Engineer: The target is a bacterial recombinase zinc beta ribbon domain-containing protein, and the design is a 90-residue minibinder.

Target sequence: MKRKHQIRCPYCGAYATCRPASVVYGKSGTTKNSYLYICSRWPACDSYVGTHRKDRRPLGTPANKELRRKRILAHRSLDALQQNCHMKKWEAYIWLQAKLGLSEAETHIGMFSEYMCDRTIELCNQALETDHIRAA

Starting binder: NGDYGDYGKEDYEQYRKHQKTYKRLFKRIKKAIKNDDEKGALEVMLELGNYAGKIAVEAFILLTDTKEEAEIFMRIFKKFKKENPEIFEQ

Modelled complex:
């Protein structure tokens, strides 16, 4: 694997590179040492993705505002399901993989399209309704 | 909101460790529920209960695709609980 990560913006094809999060959020809205992979055409192309704290590898593919919002909602939906059903986090990911028919490599919300995020949110909501049958 | 690493190293290692077993058991119990195969479903519940405990067995209701399948699962699960009380000890 390369020591330097460069990934493509899926909207415009330009490179997204690792830069301080303050580029997007400004200094007052940013924790020190926070980084994002930001499209080189930002802000005209509004796409970026977070990084792992320790090694600054991208958490997924660059996303515009709407996709970022949906990825957050998908994460929160899976977390809610996991917590309400008392699942371990890894069990929740195995469940998601099974419901969506994904390979191991594909089972990362940070890689999801808007469609897959919507499917995840819907599946989690349906699963919570099914869990109510268990409680009844 | 700064924790994009919910899929941390330990969670990923556990995911990989258990994925094969869960995938096999998922496939078997979905088939058993769709066919109303009570014996098949009980066998999977027992194997899973011994492997990962009662909460894992309870969570398998989440694999059902319809209300009818969920109700079949719950009927069989109630029988499983009755027949295997030791799995449900805290």
């Amino acid at each position: 694997m390369k020591r330097k990560h460069q990934i493509r913006c899926p909207y415009c094809g330009a490179y997204a590179t690792c830069r301080p999060a303050s580029v997007v959020y400004g200094k007052s809205g940013t924790t020190k040492n926070s980084y994002l992979y930001i499209c080189s055409r930002w802000p005209a192309c509004d796409s970026y993705v977070g990084t792992h704290r320790k090694d600054r590898r991208p958490l997924g593919t660059p996303a515009n505002k709407e996709l970022r919002r949906k990825r957050i909602l998908a994460h929160r939906s899976l977390d809610a399901l996991q917590q309400n059903c008392h699942m371990k986090k890894w069990e929740a990911y195995i469940w998601l993989q099974a419901k969506l028919g994904l390979s191991e490599a594909e089972t990362h919300i940070g890689m999801f399209s808007e469609y897959m995020c919507d499917r995840t949110i819907e599946l989690c909501n349906q699963a919570l309704e099914t869990d109510h049958i268990r409680a009844a | 909101n700064g924790d994009y690493g919910d899929y941390g190293k330990e969670d990923y290692e556990q995911y990989r460790k258990h994925q094969k077993t869960y995938k096999r058991l998922f496939k078997r119990i979905k088939k058993a529920i769709k066919n109303d195969d009570e014996k098949g479903a009980l066998e999977v519940m027992l194997e899973l209960g011994n492997y990962a405990g009662k909460i894992a067995v309870e969570a398998f209701i989440l694999l059902t695709d319809t209300k009818e399948e969920a109700e079949i699962f719950m009927r069989i699960f109630k029988k499983f609980k009755k027949e295997n009380p030791e799995i449900f000890e805290q």

Where do they meet?

Analyst: The site is mostly helical. The target offers nonpolar side chains such as Trp90, Ile94 and Trp95, along with polar ones such as Gln97, Lys99, Glu104 and Arg134. The binder meets them mainly through its first and third helices. All structures and binding effects here are computed, not measured, and may be mistaken.

Engineer: Let's compare each mutant with the best design so far, its parent. What does p.His18Trp do in the binder's first helix?

Analyst: Predicted affinity decreases sharply, so the parent stays. His18 rests against target Trp90, whereas the mutant has no reliable modelled placement. The larger indole may not fit there, but that is an inference.

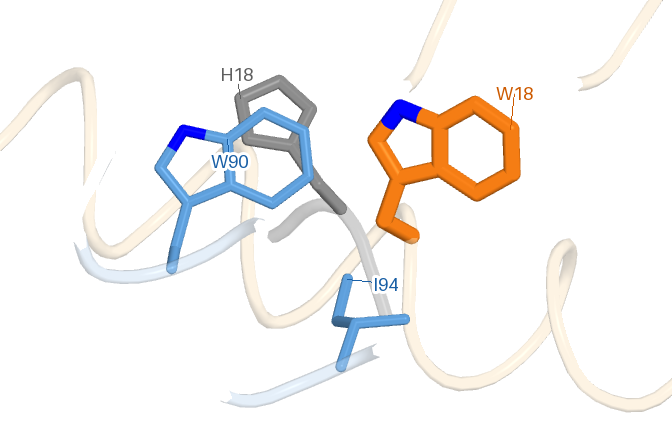
The p.His18Trp substitution, with the old side chain in gray, the new one in orange, and target Trp90 and Ile94 in blue. In every panel, a dashed line is a polar contact in that particular model; the description keeps to bonds found in a majority of the models.

Engineer: And p.Tyr15Lys, one turn earlier?

Analyst: This mutant is predicted to bind far more weakly and is dropped. Tyr15 lies against target Tyr93, Ile94, Gln97 and Glu104 and hydrogen-bonds to Gln97. The lysine mutant cannot be placed with confidence, plausibly because a flexible, charged chain cannot replace a broad ring with a polar tip.

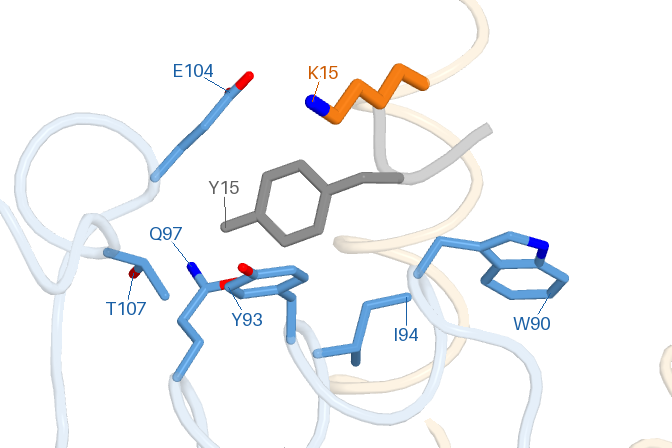
The p.Tyr15Lys mutant laid onto the parent's pose, near target Tyr93, Ile94, Gln97 and Glu104.

Engineer: What about p.Ala59Asn, in the third helix?

Analyst: Predicted affinity increases greatly, and this becomes the parent. Alanine only grazes target Met87, while asparagine hydrogen-bonds to the backbone of target Cys85. Its amide probably anchors the helix in a way a methyl group cannot. The gain comes even though binder Tyr12 loses its hydrogen bond to target Glu104 and binder Arg16 its packing there.

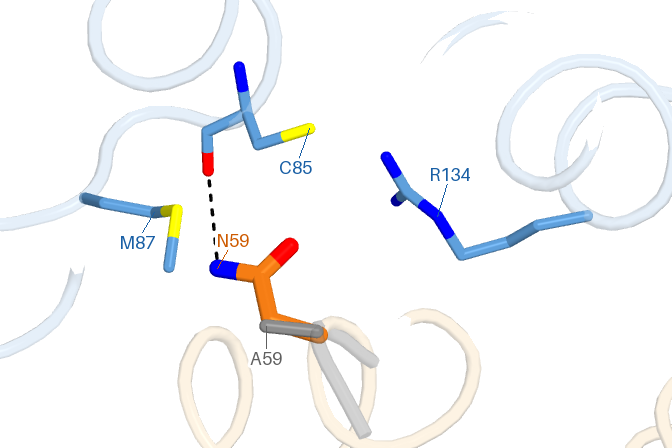
The p.Ala59Asn substitution beside target Cys85, Met87 and Arg134.

Engineer: How does p.Asp6Trp fare, early in the first helix?

Analyst: Predicted affinity is essentially unchanged, so Asp6 stays. The aspartate touches target His75 and has a backbone hydrogen bond with target Lys89. Tryptophan instead lies against target His75, Tyr93 and His108, and binder Tyr12 regains its hydrogen bond, but the exchange brings no evident benefit.

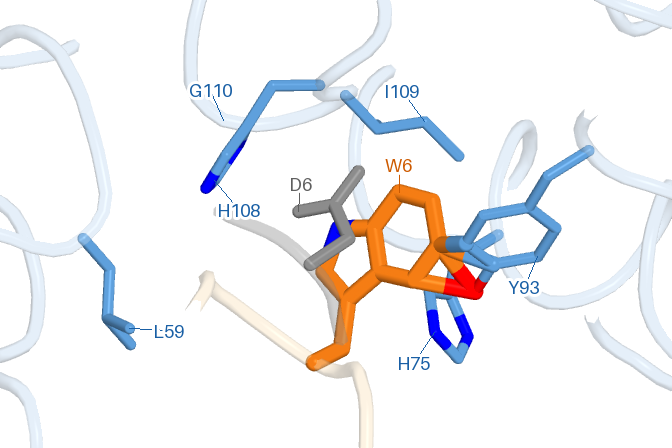
The p.Asp6Trp substitution among target His75, Tyr93 and His108.

Engineer: And the pair p.Asp6Tyr/p.His18Leu?

Analyst: There is a large decrease in predicted affinity, and neither is kept. Tyr6 gives up the aspartate's contacts and just brushes target His52, while Leu18 still meets target Trp90. The binder shifts, gaining some packing, but its Asp11 and Gln14 leave target Lys89 and Trp90, and its Tyr15 loses the bond to target Gln97. Replacing His18 is a plausible cause, though neither substitution is tested alone.

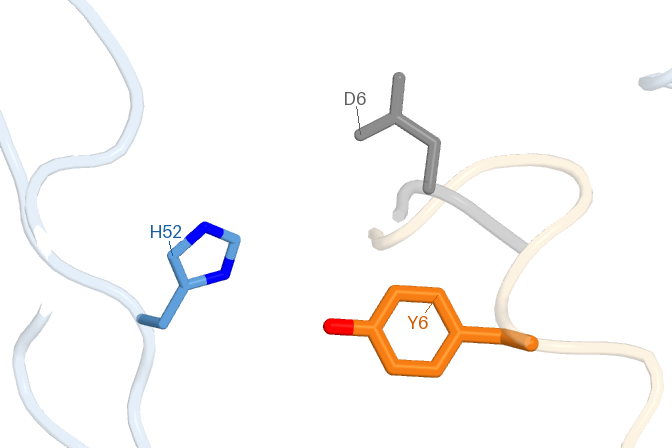
The p.Asp6Tyr substitution near target His52, with the old binder laid onto the new pose.

Engineer: What happens with p.Gly5Gln/p.Asp6Ser?

Analyst: It is predicted to bind about as tightly as the parent, which stays. Gly5 only skims target His52 and Leu59, whereas glutamine settles against target Leu59, His108 and Gly110. Binder Tyr4 also reaches target Tyr93, but Ser6 keeps no lasting contact. The gains and losses may cancel, or all may matter little.

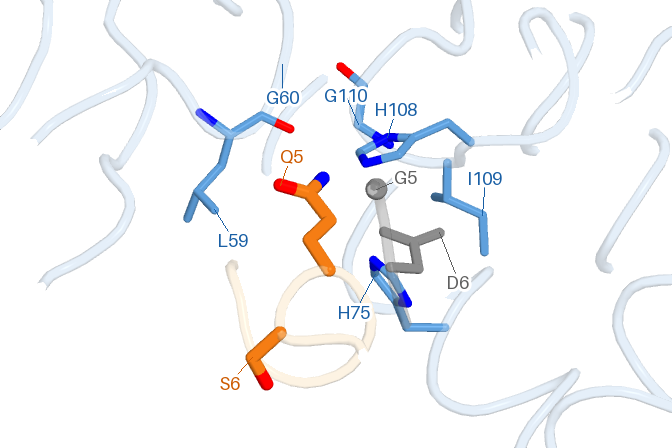
The p.Gly5Gln/p.Asp6Ser pair near target Leu59, His75, His108 and Gly110, with the old binder laid onto the new pose.

Engineer: What about p.Tyr4Met?

Analyst: Predicted affinity holds level, and the substitution is left out. In the parent, Tyr4 has no consistent partner. Methionine leans on target Arg71 and makes a backbone hydrogen bond with target His75, contacts that apparently add little.

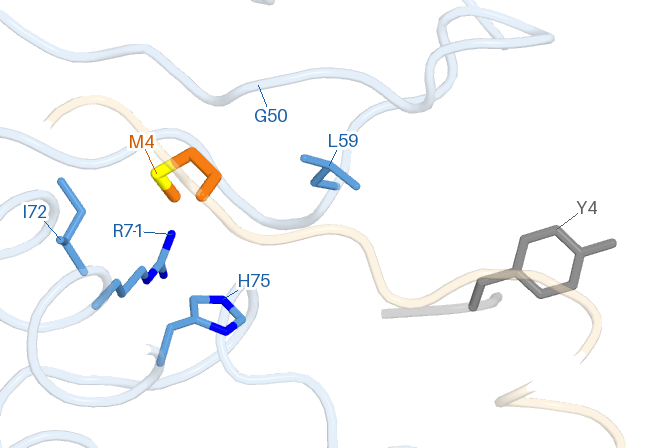
The p.Tyr4Met substitution near target Arg71 and His75, with the old binder laid onto the new pose.

Engineer: And p.Asp6Gln?

Analyst: There is no appreciable change in predicted affinity, so the parent stands. Glutamine trades the bond with target Lys89 for hydrogen bonds to target His75 and Tyr93, and also touches target His108 and Ile109. As with tryptophan, a richer set of contacts here does not improve the prediction.

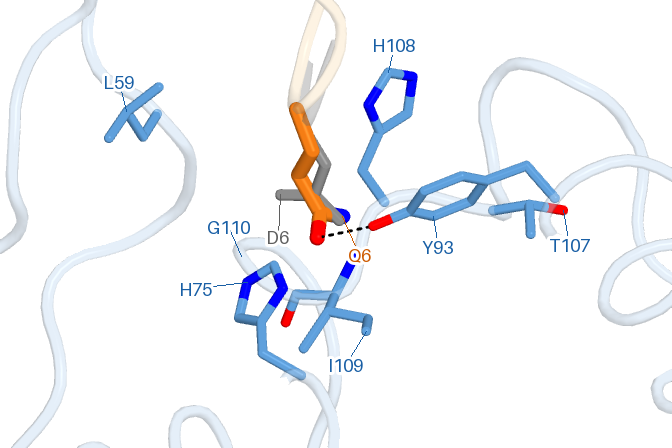
The p.Asp6Gln substitution among target His75, Tyr93, His108 and Ile109.

Engineer: Further along that helix, what does p.Gln19Ser do?

Analyst: Predicted binding stays about the same, and Gln19 remains. Its hydrogen bond to target Gln97 gives way to a serine contact with target Ile94. That bond therefore seems replaceable.

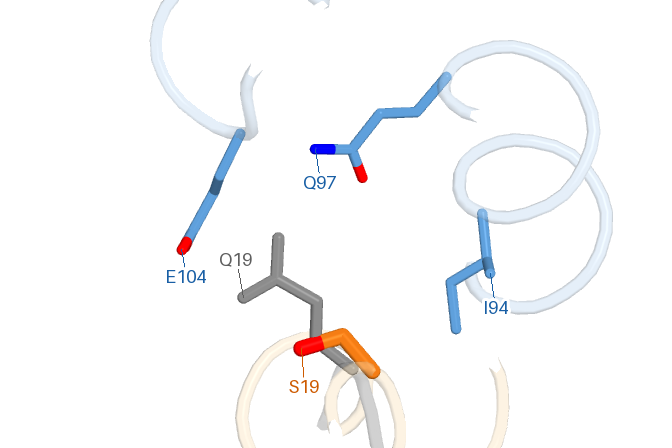
The p.Gln19Ser substitution beside target Ile94, Gln97 and Glu104.

Engineer: How about p.Asn1Arg/p.Lys30Arg?

Analyst: The mutant is predicted to bind more tightly, and both substitutions carry forward. Position 1, in the terminal loop, has no stable contact before or after. Lys30 has none in this parent either, but Arg30 hydrogen-bonds to the backbone of target Ala98, despite the nearby positive charge of target Lys99. Binder Lys23 also gains a hydrogen bond to target Gln97. Arginine's long reach and multiple donors could explain the gain, but the two substitutions are not separated here.

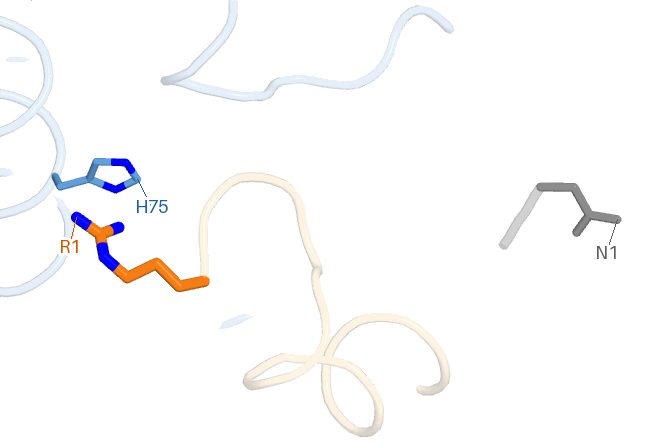
The p.Asn1Arg substitution and target His75, with the old binder laid onto the new pose.

Engineer: What comes of p.His18Trp/p.Leu63Glu?

Analyst: Predicted affinity decreases steeply, and the pair is discarded. His18 contacts target Trp90, and Leu63 in the third helix contacts target Trp95, but the mutant yields no trustworthy arrangement. A carboxylate probably suits that aromatic surface poorly. However, p.His18Trp alone is already very damaging in the starting design, so the glutamate's share is unknown.

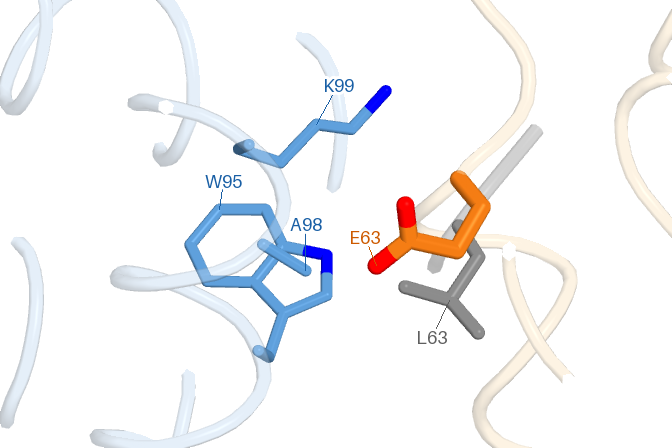
The p.Leu63Glu substitution beside target Trp95, Ala98 and Lys99.

Engineer: And p.Arg1Asp/p.Ala70Asp?

Analyst: This pair leaves predicted affinity about where it is, and the parent stays. Unlike the unengaged Arg1, Asp1 brushes target Arg57. In the fourth helix, Ala70 grazes target Thr130 and Ile133, and Asp70 only Thr130. Both positions look peripheral, which hints that Arg30 matters more than Arg1.

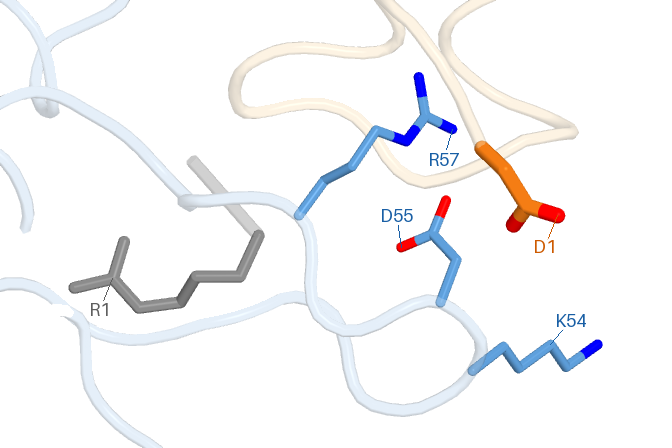
The p.Arg1Asp substitution near target Lys54, Asp55 and Arg57, with the old binder laid onto the new pose.

Engineer: What does p.Glu58Arg do in the third helix?

Analyst: It is predicted to bind more weakly, so Glu58 is retained. The glutamate forms a salt bridge with target Arg134. Arginine still touches that residue and makes a backbone hydrogen bond with it, but probably turns attraction into repulsion. Binder Lys23 also loses its bond to target Gln97.

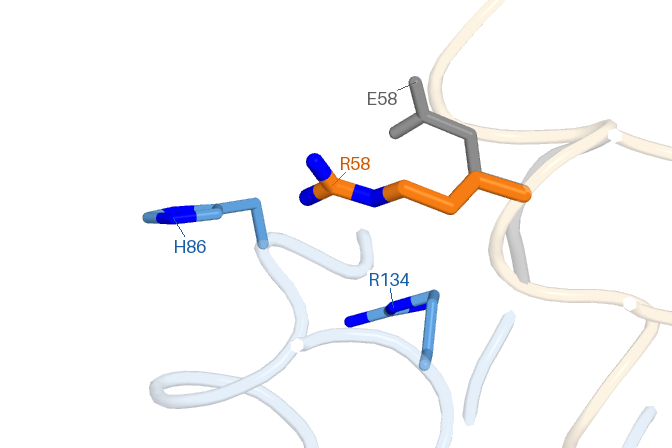
The p.Glu58Arg substitution beside target His86 and Arg134.

Engineer: And p.Ile61Glu, one turn on?

Analyst: Predicted affinity decreases, and Ile61 stays. Isoleucine sits against target Thr130 and Arg134. Glutamate instead hydrogen-bonds to target His132 and lies close to the negative target Asp131. Some contacts appear elsewhere, but binder Leu62 leaves target Met87 and binder Met74 leaves target Arg134. Lost nonpolar packing and charge repulsion likely outweigh the new bonds.

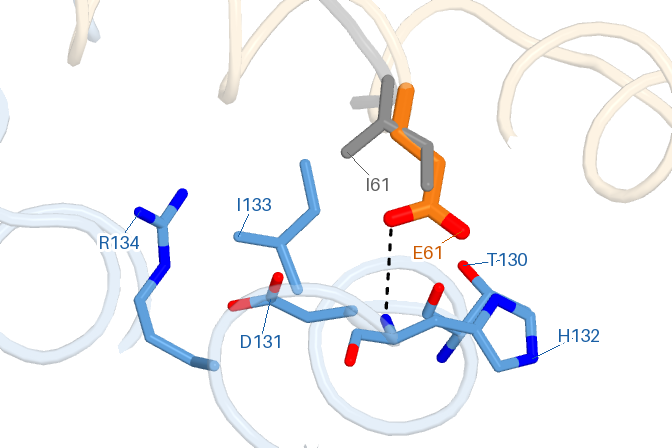
The p.Ile61Glu substitution among target Thr130, Asp131, His132 and Arg134.

Engineer: What about p.Met74Gln, in the fourth helix?

Analyst: This mutant is predicted to bind more weakly and is set aside. Methionine lies against target Arg134, and glutamine keeps that contact while adding a hydrogen bond to its backbone. However, binder Lys23 and Arg30 lose their bonds to target Gln97 and Ala98. Those losses may be responsible, or methionine may better suit the arginine's hydrocarbon stem.

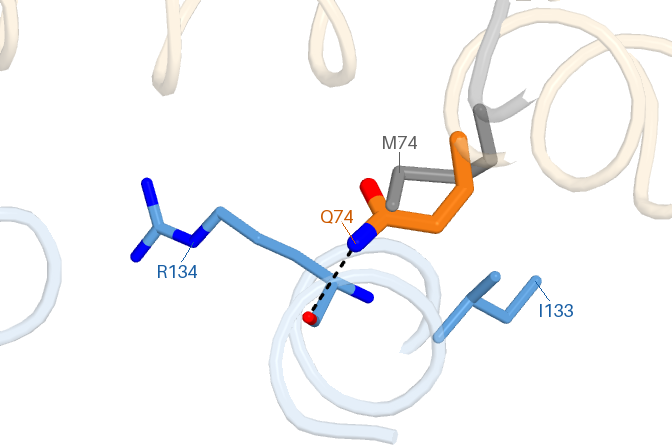
The p.Met74Gln substitution beside target Ile133 and Arg134.

Engineer: Back in the first helix, how does p.Lys23Ala fare?

Analyst: Predicted affinity hardly moves, so the parent remains. Alanine gives up the hydrogen bond to target Gln97 and finds no regular partner, while binder Asp6 gains contact with target His75. The lysine's bond appears dispensable.

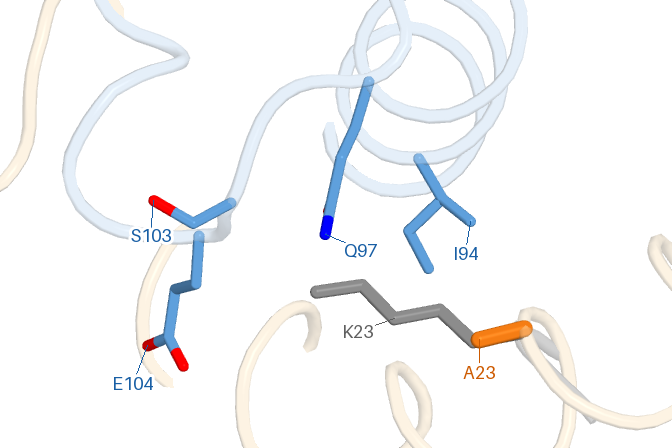
The p.Lys23Ala substitution near target Ile94, Gln97 and Glu104.

Engineer: And p.Lys23Leu?

Analyst: Predicted affinity increases, making this the parent. In place of the lysine's hydrogen bond, leucine nestles against target Ile94, Gln97 and Ala98, and binder Gln19 gains a hydrogen bond and packing with target Glu104. Since alanine is neutral in effect, the benefit probably comes from covering nonpolar surface rather than merely removing a charge.

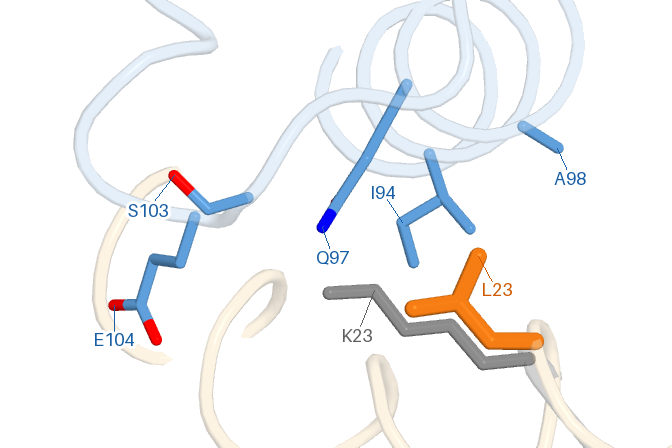
The p.Lys23Leu substitution near target Ile94, Gln97, Ala98 and Glu104.

Engineer: What does p.Phe60Leu do in the third helix?

Analyst: The mutant is predicted to bind much like its parent, so Phe60 stays. Neither side chain holds a contact with the target, which fits the lack of effect.

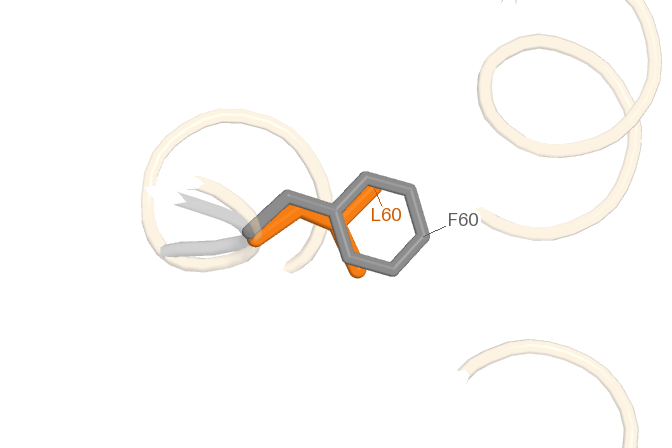
The p.Phe60Leu substitution, with no target residue close enough to be drawn.

Engineer: Which design ranks highest overall?

Analyst: The one carrying p.Asn1Arg/p.Lys23Leu/p.Lys30Arg/p.Ala59Asn. It is predicted to bind far more tightly than the start, and its interface is modelled with confidence.

Final binder: RGDYGDYGKEDYEQYRKHQKTYLRLFKRIRKAIKNDDEKGALEVMLELGNYAGKIAVENFILLTDTKEEAEIFMRIFKKFKKENPEIFEQ

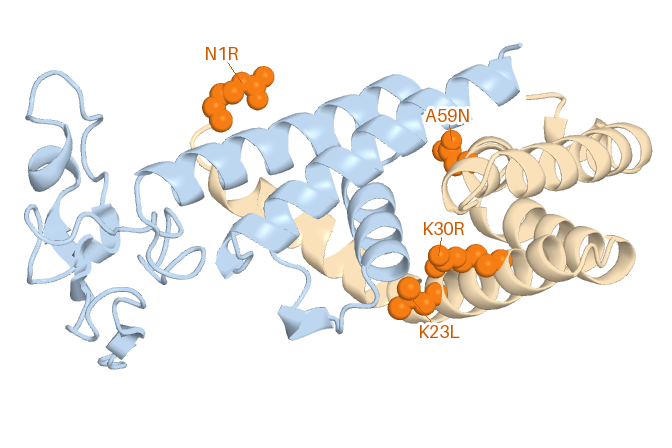
The whole final complex, with the target in pale blue, the binder in pale orange, and side chains that differ from the start as orange spheres.

Engineer: So what does this target want from a binder?

Analyst: The predictions favor aromatic and nonpolar cover for the target surface from Trp90 to Ala98. In the binder, that means tyrosine at 15, histidine at 18 and leucine at 23. Binder Tyr22, Phe26 and Leu62 also pack there, though no mutant tests them. Around target Arg134, the binder does better with nonpolar Ile61 and Met74, and with glutamate over arginine at 58, although that salt bridge is not among the final model's contacts.

They also favor polar side chains that reach the target's backbone, most clearly binder Asn59 at target Cys85, and probably binder Arg30 at target Ala98. Extra contacts from binder positions 4 to 6 offer little. The things to avoid in the binder are tryptophan at 18, lysine at 15, positive charge at 58, and trading nonpolar packing at 61 or 74 for polar groups, even when they add hydrogen bonds.